Student: The target is thioredoxin-dependent peroxiredoxin: MTKERKLNIGDKAIDFTLEDKDGNKVSLSDYRGKKVILYFYPKDNTPGCTKQACNFRDNYPQIQEKGAEVIGISRDGQKAHTNFTAKHDLPFTLLSDPEREVIEAYGVWTEKKLYGKIGFGISRTTFLIDEEGTIVDIVDGKRMKAATNADDILKGDFLRD

The starting minibinder is: MEMLYYLYEKYKDKDPELKRELEELIKRVEGKNPSDEELLRVLKDIVRVLRSFGIKVTKKNFEEVGYYGFEDLYEELGVN

Computed backbone of the complex, before any changes:
């Protein structure tokens, strides 16, 4: 991408506090000492986002065994996240960023092209964050495969012993 | 194809004839590696068909899929 991002590999992940489906405040800094898979996705209950969430769900026991947690962020509110979680039995945390504060800080509110026209949305992006809060990989663009996102991470070096 | 499938899934059960018309329109481009122009033409036809069944497509439909601020697209489709 020719545009500069706010965050690069090697940067400290930006801390935040957002609410989960139950209204509990969750901060990224609460996860120091654990690896974090932090992913941003466009919208609850859309086909790509559902495939991605279910792929993380299906691999979640293995991800946890390797010492990592999964956090998903979208603009959806608590009710939408509750319904999405219940419908698909999602075992990990979904956080709401309706004002786009965290989404924009992570540089994932981007121009979208739809049928030759331009608008905006969340660029599906996964940040791999180590136990010290350092971004060690950013999975986006052509590397991002929603349906196998968790599978691909498990095959890589991030979760390797 | 995302908007085309979204509109189909959301509205197909309103009327059996609507369902058939939406399916025919989607088949014009499904699996055929369509251009943006071809996709836009089918989308316009879908919006027109939905309107003929009393269904108003708006910018909120796009926002439900995660697409925001597509003002030129809304104008092209005749939606608010």
């Amino acid at each position: 991408m020719t545009k500069e991002r706010k965050l690069n590999i090697g940067d400290k992940a930006i801390d935040f506090t957002l609410e989960d489906k139950d209204g509990n405040k969750v901060s990224l800094s609460d996860y120091r000492g654990k690896k974090v898979i932090l992913y941003f996705y466009p919208k609850d209950n859309t086909p790509g986002c559902t495939k991605q969430a279910c792929n993380f769900r299906d691999n979640y026991p293995q991800i946890q065994e390797k010492g990592a947690e999964v956090i998903g962020i979208s603009r959806d509110g608590q009710k939408a996240h509750t319904n999405f979680t219940a419908k698909h039995d999602l075992p990990f945390t979904l956080l709401s960023d309706p004002e786009r504060e965290v989404i924009e800080a992570y540089g994932v509110w981007t121009e979208k092209k739809l049928y030759g026209k331009i608008g905006f949305g969340i660029s599906r992006t996964t940040f791999l964050i180590d136990e010290e809060g350092t971004i060690v990989d950013i999975v986006d663009g052509k590397r991002m495969k929603a349906a196998t996102n968790a599978d691909d991470i498990l095959k890589g070096d991030f979760l390797r012993d | 194809m995302e908007m085309l499938y979204y509109l189909y899934e959301k509205y197909k059960d309103k009327d059996p004839e609507l369902k058939r018309e939406l399916e025919e329109l989607i088949k014009r481009v499904e699996g055929k590696n369509p251009s943006d122009e071809e996709l836009l033409r089918v989308l316009k036809d879908i919006v027109r068909v939905l309107r003929s069944f009393g269904i108003k497509v708006t910018k909120k439909n796009f926002e439900e899929v995660g697409y925001y601020g597509f003002e030129d697209l809304y104008e092209e489709l005749g939606v608010n």

Tutor: Every structure and binding outcome here comes from computational prediction, not measurement.

Student: What happens with the binder mutations Tyr67Ala, Phe70Trp and Leu73Ile?

Tutor: Predicted affinity falls sharply. In the baseline, loop residues Tyr67 and Phe70 and helix 5's Leu73 gather around target Leu114, with Phe70 also lying against Lys112 and Lys117 through Gly119. The mutant has no reliable docking. Reshaping this hydrophobic cluster probably spoils its fit, though no single mutation can be blamed.

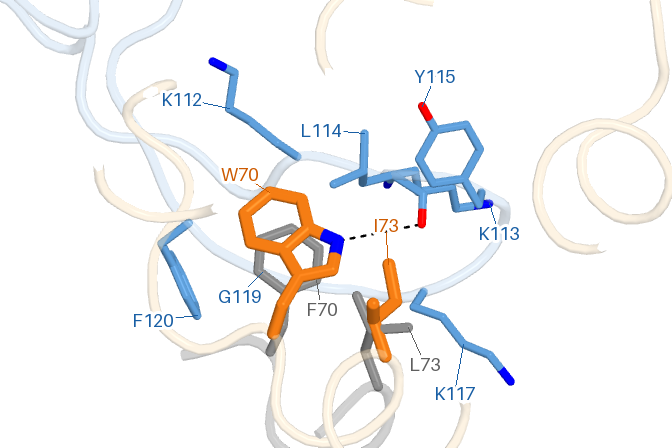
Phe70Trp and Leu73Ile near target Leu114 and Lys117, with old side chains gray, new ones orange and target residues blue. In every panel, a dashed line is a polar contact in that particular model; some don't hold up in repeat predictions, and the text doesn't count them.

Student: And Glu63Trp, Glu64Lys and Tyr68Gln?

Tutor: This mutant comes out far behind in the prediction. Glu63, on helix 4, had a backbone hydrogen bond to target Lys43, which Glu64 only grazed. Loop residue Tyr68 rested on target Arg75 and Trp109 and paired backbones with Phe120. Its placement is now uncertain; losing that ring or the negative charges could contribute.

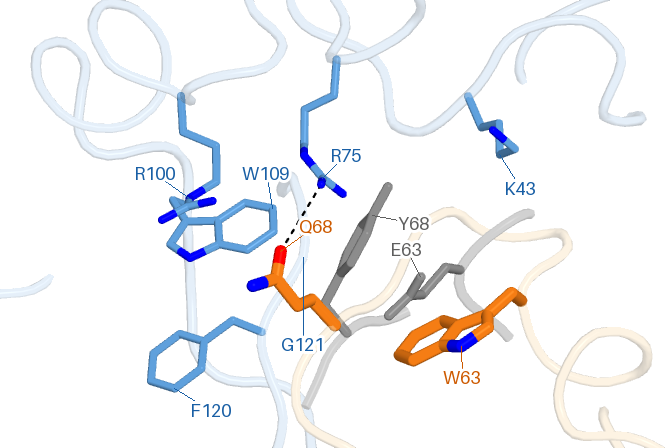
Tyr68Gln and Glu63Trp with target Lys43, Arg75, Trp109 and Phe120.

Student: What about Asp36Glu?

Tutor: Predicted binding is essentially unchanged, so Asp36 stays. On helix 3, it touches target Tyr115 and Gly116. The longer glutamate keeps the charge and the Tyr115 contact and hydrogen-bonds to Gly116's backbone, without evident benefit.

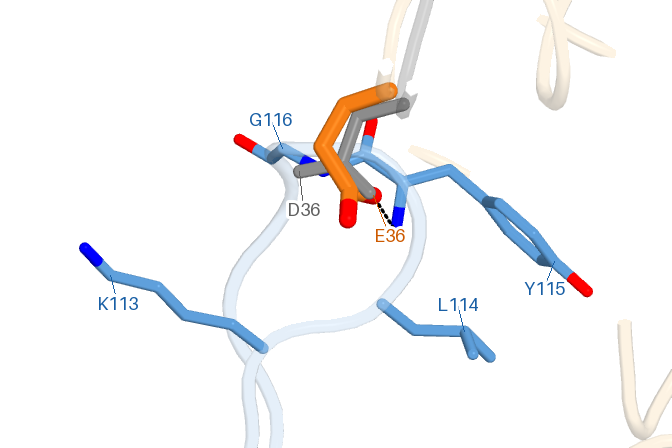
Asp36Glu beside target Tyr115 and Gly116.

Student: How do Leu4Glu, Leu43Thr and Asp72Glu fare?

Tutor: They are predicted to boost binding, and all enter the baseline. The leucines, on helices 1 and 3, simply packed against target Tyr115. Glu4 and Thr43 pack and also hydrogen-bond to it, suiting an aromatic ring with a polar hydroxyl. On helix 5, Asp72 hardly reached target Lys117, whereas Glu72 forms a salt bridge. Binder Leu73 gains contact with Tyr115 while Met3 loses its hold there. The credit belongs to the set.

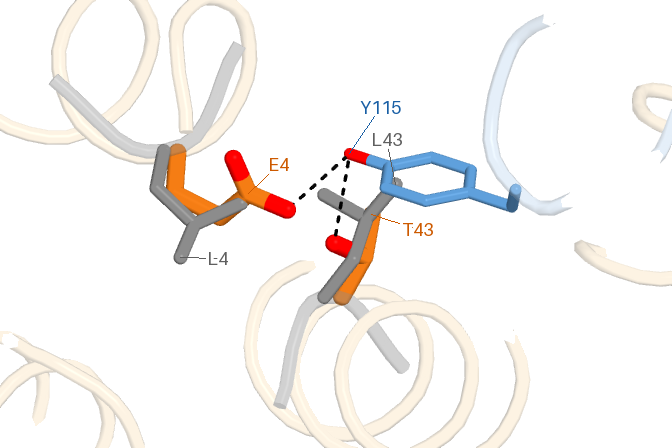
Leu43Thr and Leu4Glu around target Tyr115.

Student: What does Val65Leu do?

Tutor: Predicted affinity rises, and Leu65 joins the baseline. Either side chain only brushes target Lys43 and Thr46, so contacts don't explain the gain. Leucine is larger and favors helices more than valine, so it may steady helix 4.

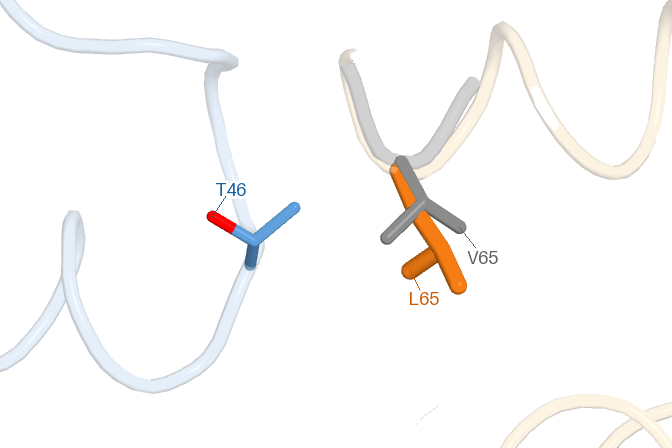
Val65Leu near target Thr46.

Student: And Leu39Val?

Tutor: That is predicted to destabilize the complex severely. Both residues meet target Tyr115 from helix 3, and binder Met3 and Glu4 even gain contacts there. However, the Glu63 bond to target Lys43 and Tyr68's packing on target Arg75 disappear. Perhaps the shorter, branched valine alters how the whole binder sits.

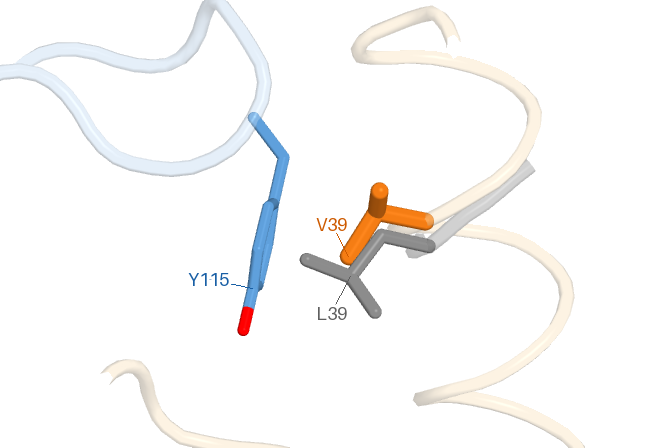
Leu39Val against target Tyr115.

Student: What about Met3Gly, Glu63Gln and Leu73Gln?

Tutor: The mutant is predicted to bind far worse. Met3, on helix 1, was marginal at target Tyr115, Glu63 bonded to Lys43, and Leu73 covered Leu114, Tyr115 and Lys117. No dependable arrangement emerges. A polar glutamine in that hydrophobic cluster is one suspect, alongside the lost charge and helix-weakening glycine.

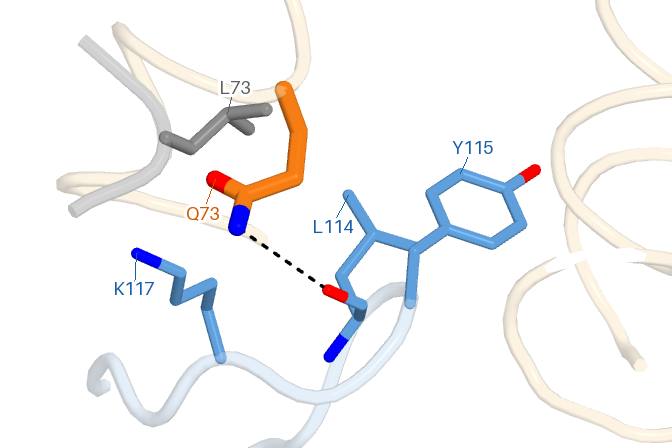
Leu73Gln with target Leu114, Tyr115 and Lys117.

Student: How about Leu40Val, Tyr67Gly and Phe70Tyr?

Tutor: Together they are predicted to diminish binding. Val40, on helix 3, preserves leucine's contact with target Tyr115. But Gly67 gives up packing on target Lys112 and Leu114, and Tyr70 holds Leu114, Ile118 and Gly119 while losing Lys112, Lys113 and Lys117. Thinner coverage of these strands plausibly outweighs the contacts binder Met3 and Glu4 gain at Tyr115.

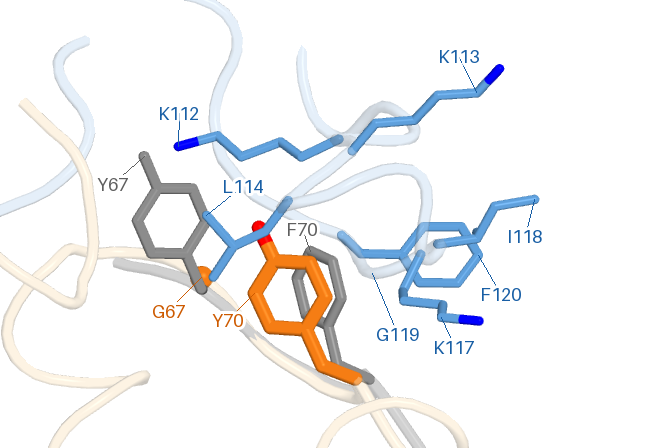
Phe70Tyr and Tyr67Gly beside target Lys112, Leu114 and Ile118.

Student: What comes of Glu64Asp?

Tutor: The prediction is about level, and Glu64 stays. Both acids sit at the fringe, scarcely meeting target Lys43 and Thr46, so length seems unimportant here.

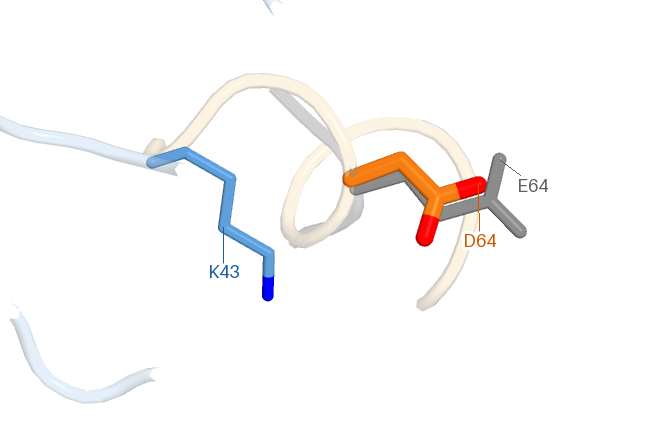
Glu64Asp near target Lys43.

Student: And Tyr68Thr?

Tutor: Predicted affinity falls steeply, and the binder cannot be placed with confidence. Threonine is too small to replace a ring resting on target Arg75 and Trp109. That packing may also position the backbone hydrogen bond to Phe120, which would fit the earlier glutamine-containing mutant too.

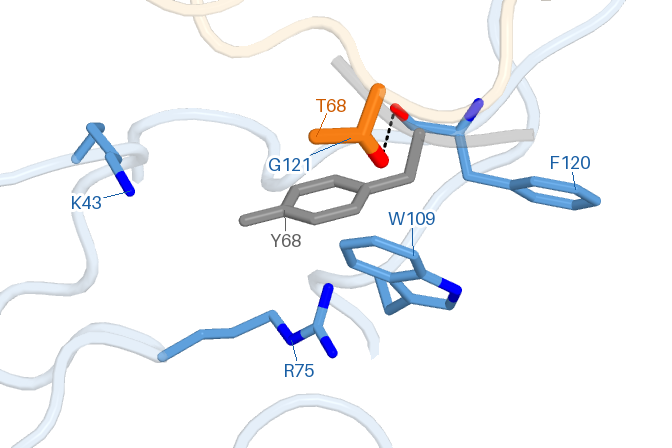
Tyr68Thr with target Arg75, Trp109 and Phe120.

Student: What about Leu39Met, Leu40Trp and Gly66Tyr?

Tutor: They come out far behind in the prediction, with no trustworthy binding mode. Both leucines packed on target Tyr115, while loop residue Gly66 lay close to Pro42, Lys43, Phe120 and Gly121. Added bulk may crowd either site.

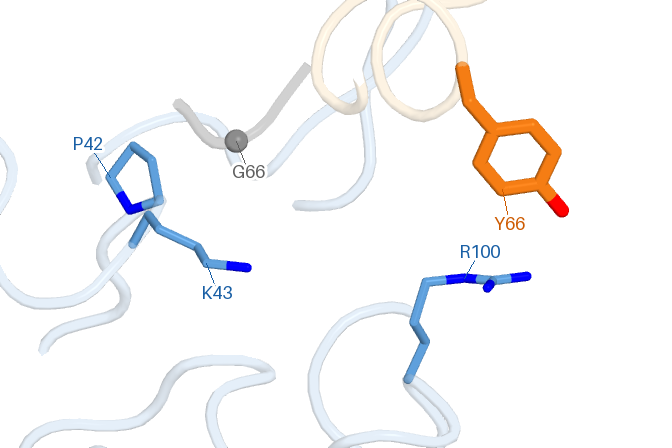
Gly66Tyr, laid onto the baseline's pose, near target Pro42, Lys43 and Arg100.

Student: How does Glu64Arg do?

Tutor: It is predicted to bind worse. Unlike the peripheral glutamate, arginine hydrogen-bonds to target Asp44's backbone, and binder Met3 and Glu4 add contacts with Tyr115. The contacts don't account for the decline, but positive charge near target Lys43 might, consistent with aspartate being tolerated.

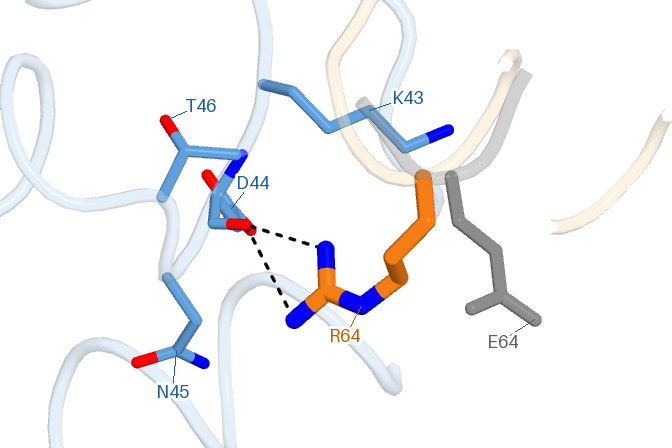
Glu64Arg near target Lys43 and Asp44.

Student: And Leu65Ala?

Tutor: It is predicted to diminish binding greatly. Alanine, like leucine, hardly meets the target, yet binder Glu63 loses its bond to target Lys43, while Glu2 and Met3 settle against Tyr115. Since alanine also favors helices, the order of leucine, valine, then alanine suggests that hydrophobic bulk supports helix 4.

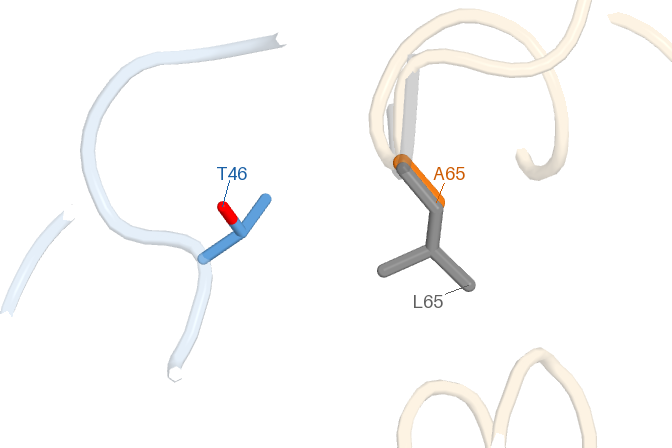
Leu65Ala near target Thr46.

Student: What happens with Gly66Met?

Tutor: The mutant is predicted to destabilize the complex markedly. Where glycine made only glancing contact, methionine presses on target Lys43 and Thr46, and the binder shifts. Its Met3 and Glu63 gain packing, but Glu4 lets go of target Tyr115 and Thr43 stops packing there. This spot seems to lack room for a large side chain, as the tyrosine-containing mutant also suggests.

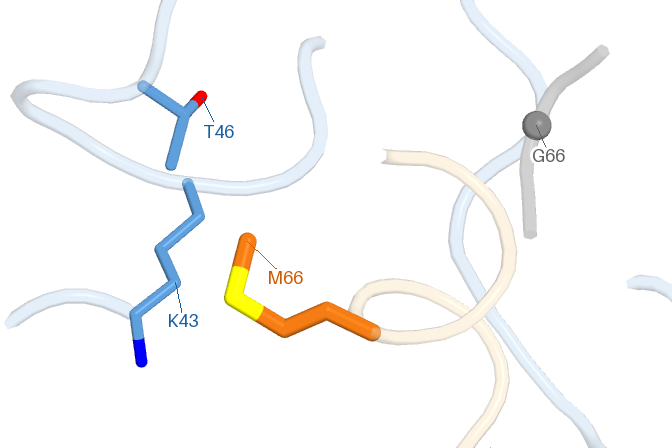
Gly66Met by target Lys43 and Thr46, with the old binder laid onto the new pose.

Student: And Leu39Val, Glu63Asp and Tyr67Arg?

Tutor: Predicted affinity falls a long way. Val39 still touches target Tyr115, but binder Glu4 and Thr43 no longer pack there. Asp63 loses the bond to target Lys43, and Arg67 abandons Lys112 and Leu114. Leu39Val was already very costly alone, so the others' share is unclear.

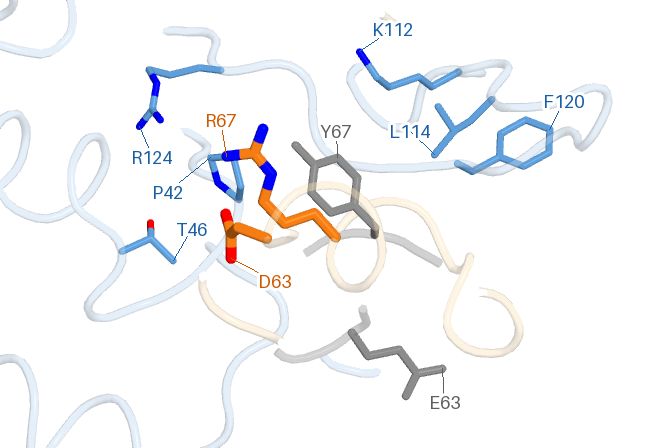
Tyr67Arg and Glu63Asp with target Thr46, Lys112, Leu114 and Phe120.

Student: Which design is best overall?

Tutor: The one carrying Leu4Glu, Leu43Thr, Val65Leu and Asp72Glu, which has a confidently modelled interface and is predicted to bind far better than the start: MEMEYYLYEKYKDKDPELKRELEELIKRVEGKNPSDEELLRVTKDIVRVLRSFGIKVTKKNFEELGYYGFEELYEELGVN

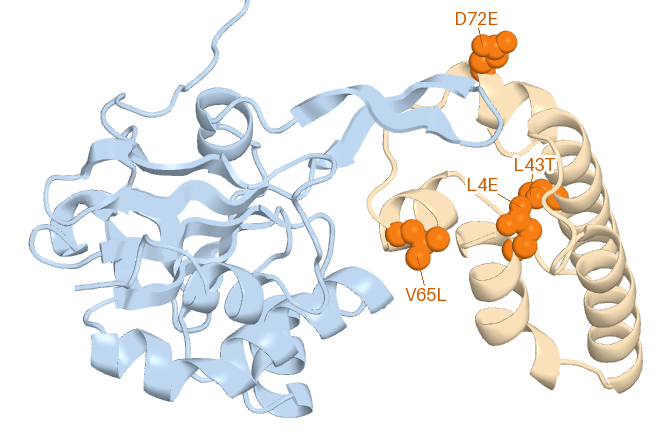
The final complex, with the target pale blue, the binder pale orange and side chains that differ from the start as orange spheres.

Student: So what does this target want from a binder?

Tutor: The predictions favor surrounding target Tyr115 with both hydrophobic packing, from Leu39 and Leu40, and hydrogen bonds, from Glu4 and Thr43. Target Leu114 and its neighbors suit the aromatic and aliphatic cluster of Phe62, Tyr67, Phe70 and Leu73. Tyr68 supplies a ring for target Arg75 and Trp109, Glu72 an acid for Lys117, and Glu63 a backbone bond to Lys43, though several of these were changed only in groups.

The predictions also favor leucine at binder position 65, glycine at 66 and an acid at 64. They disfavor shrinking Leu39, Leu65 or Tyr68, adding bulk at 66 and placing positive charge at 64, even when new contacts appear.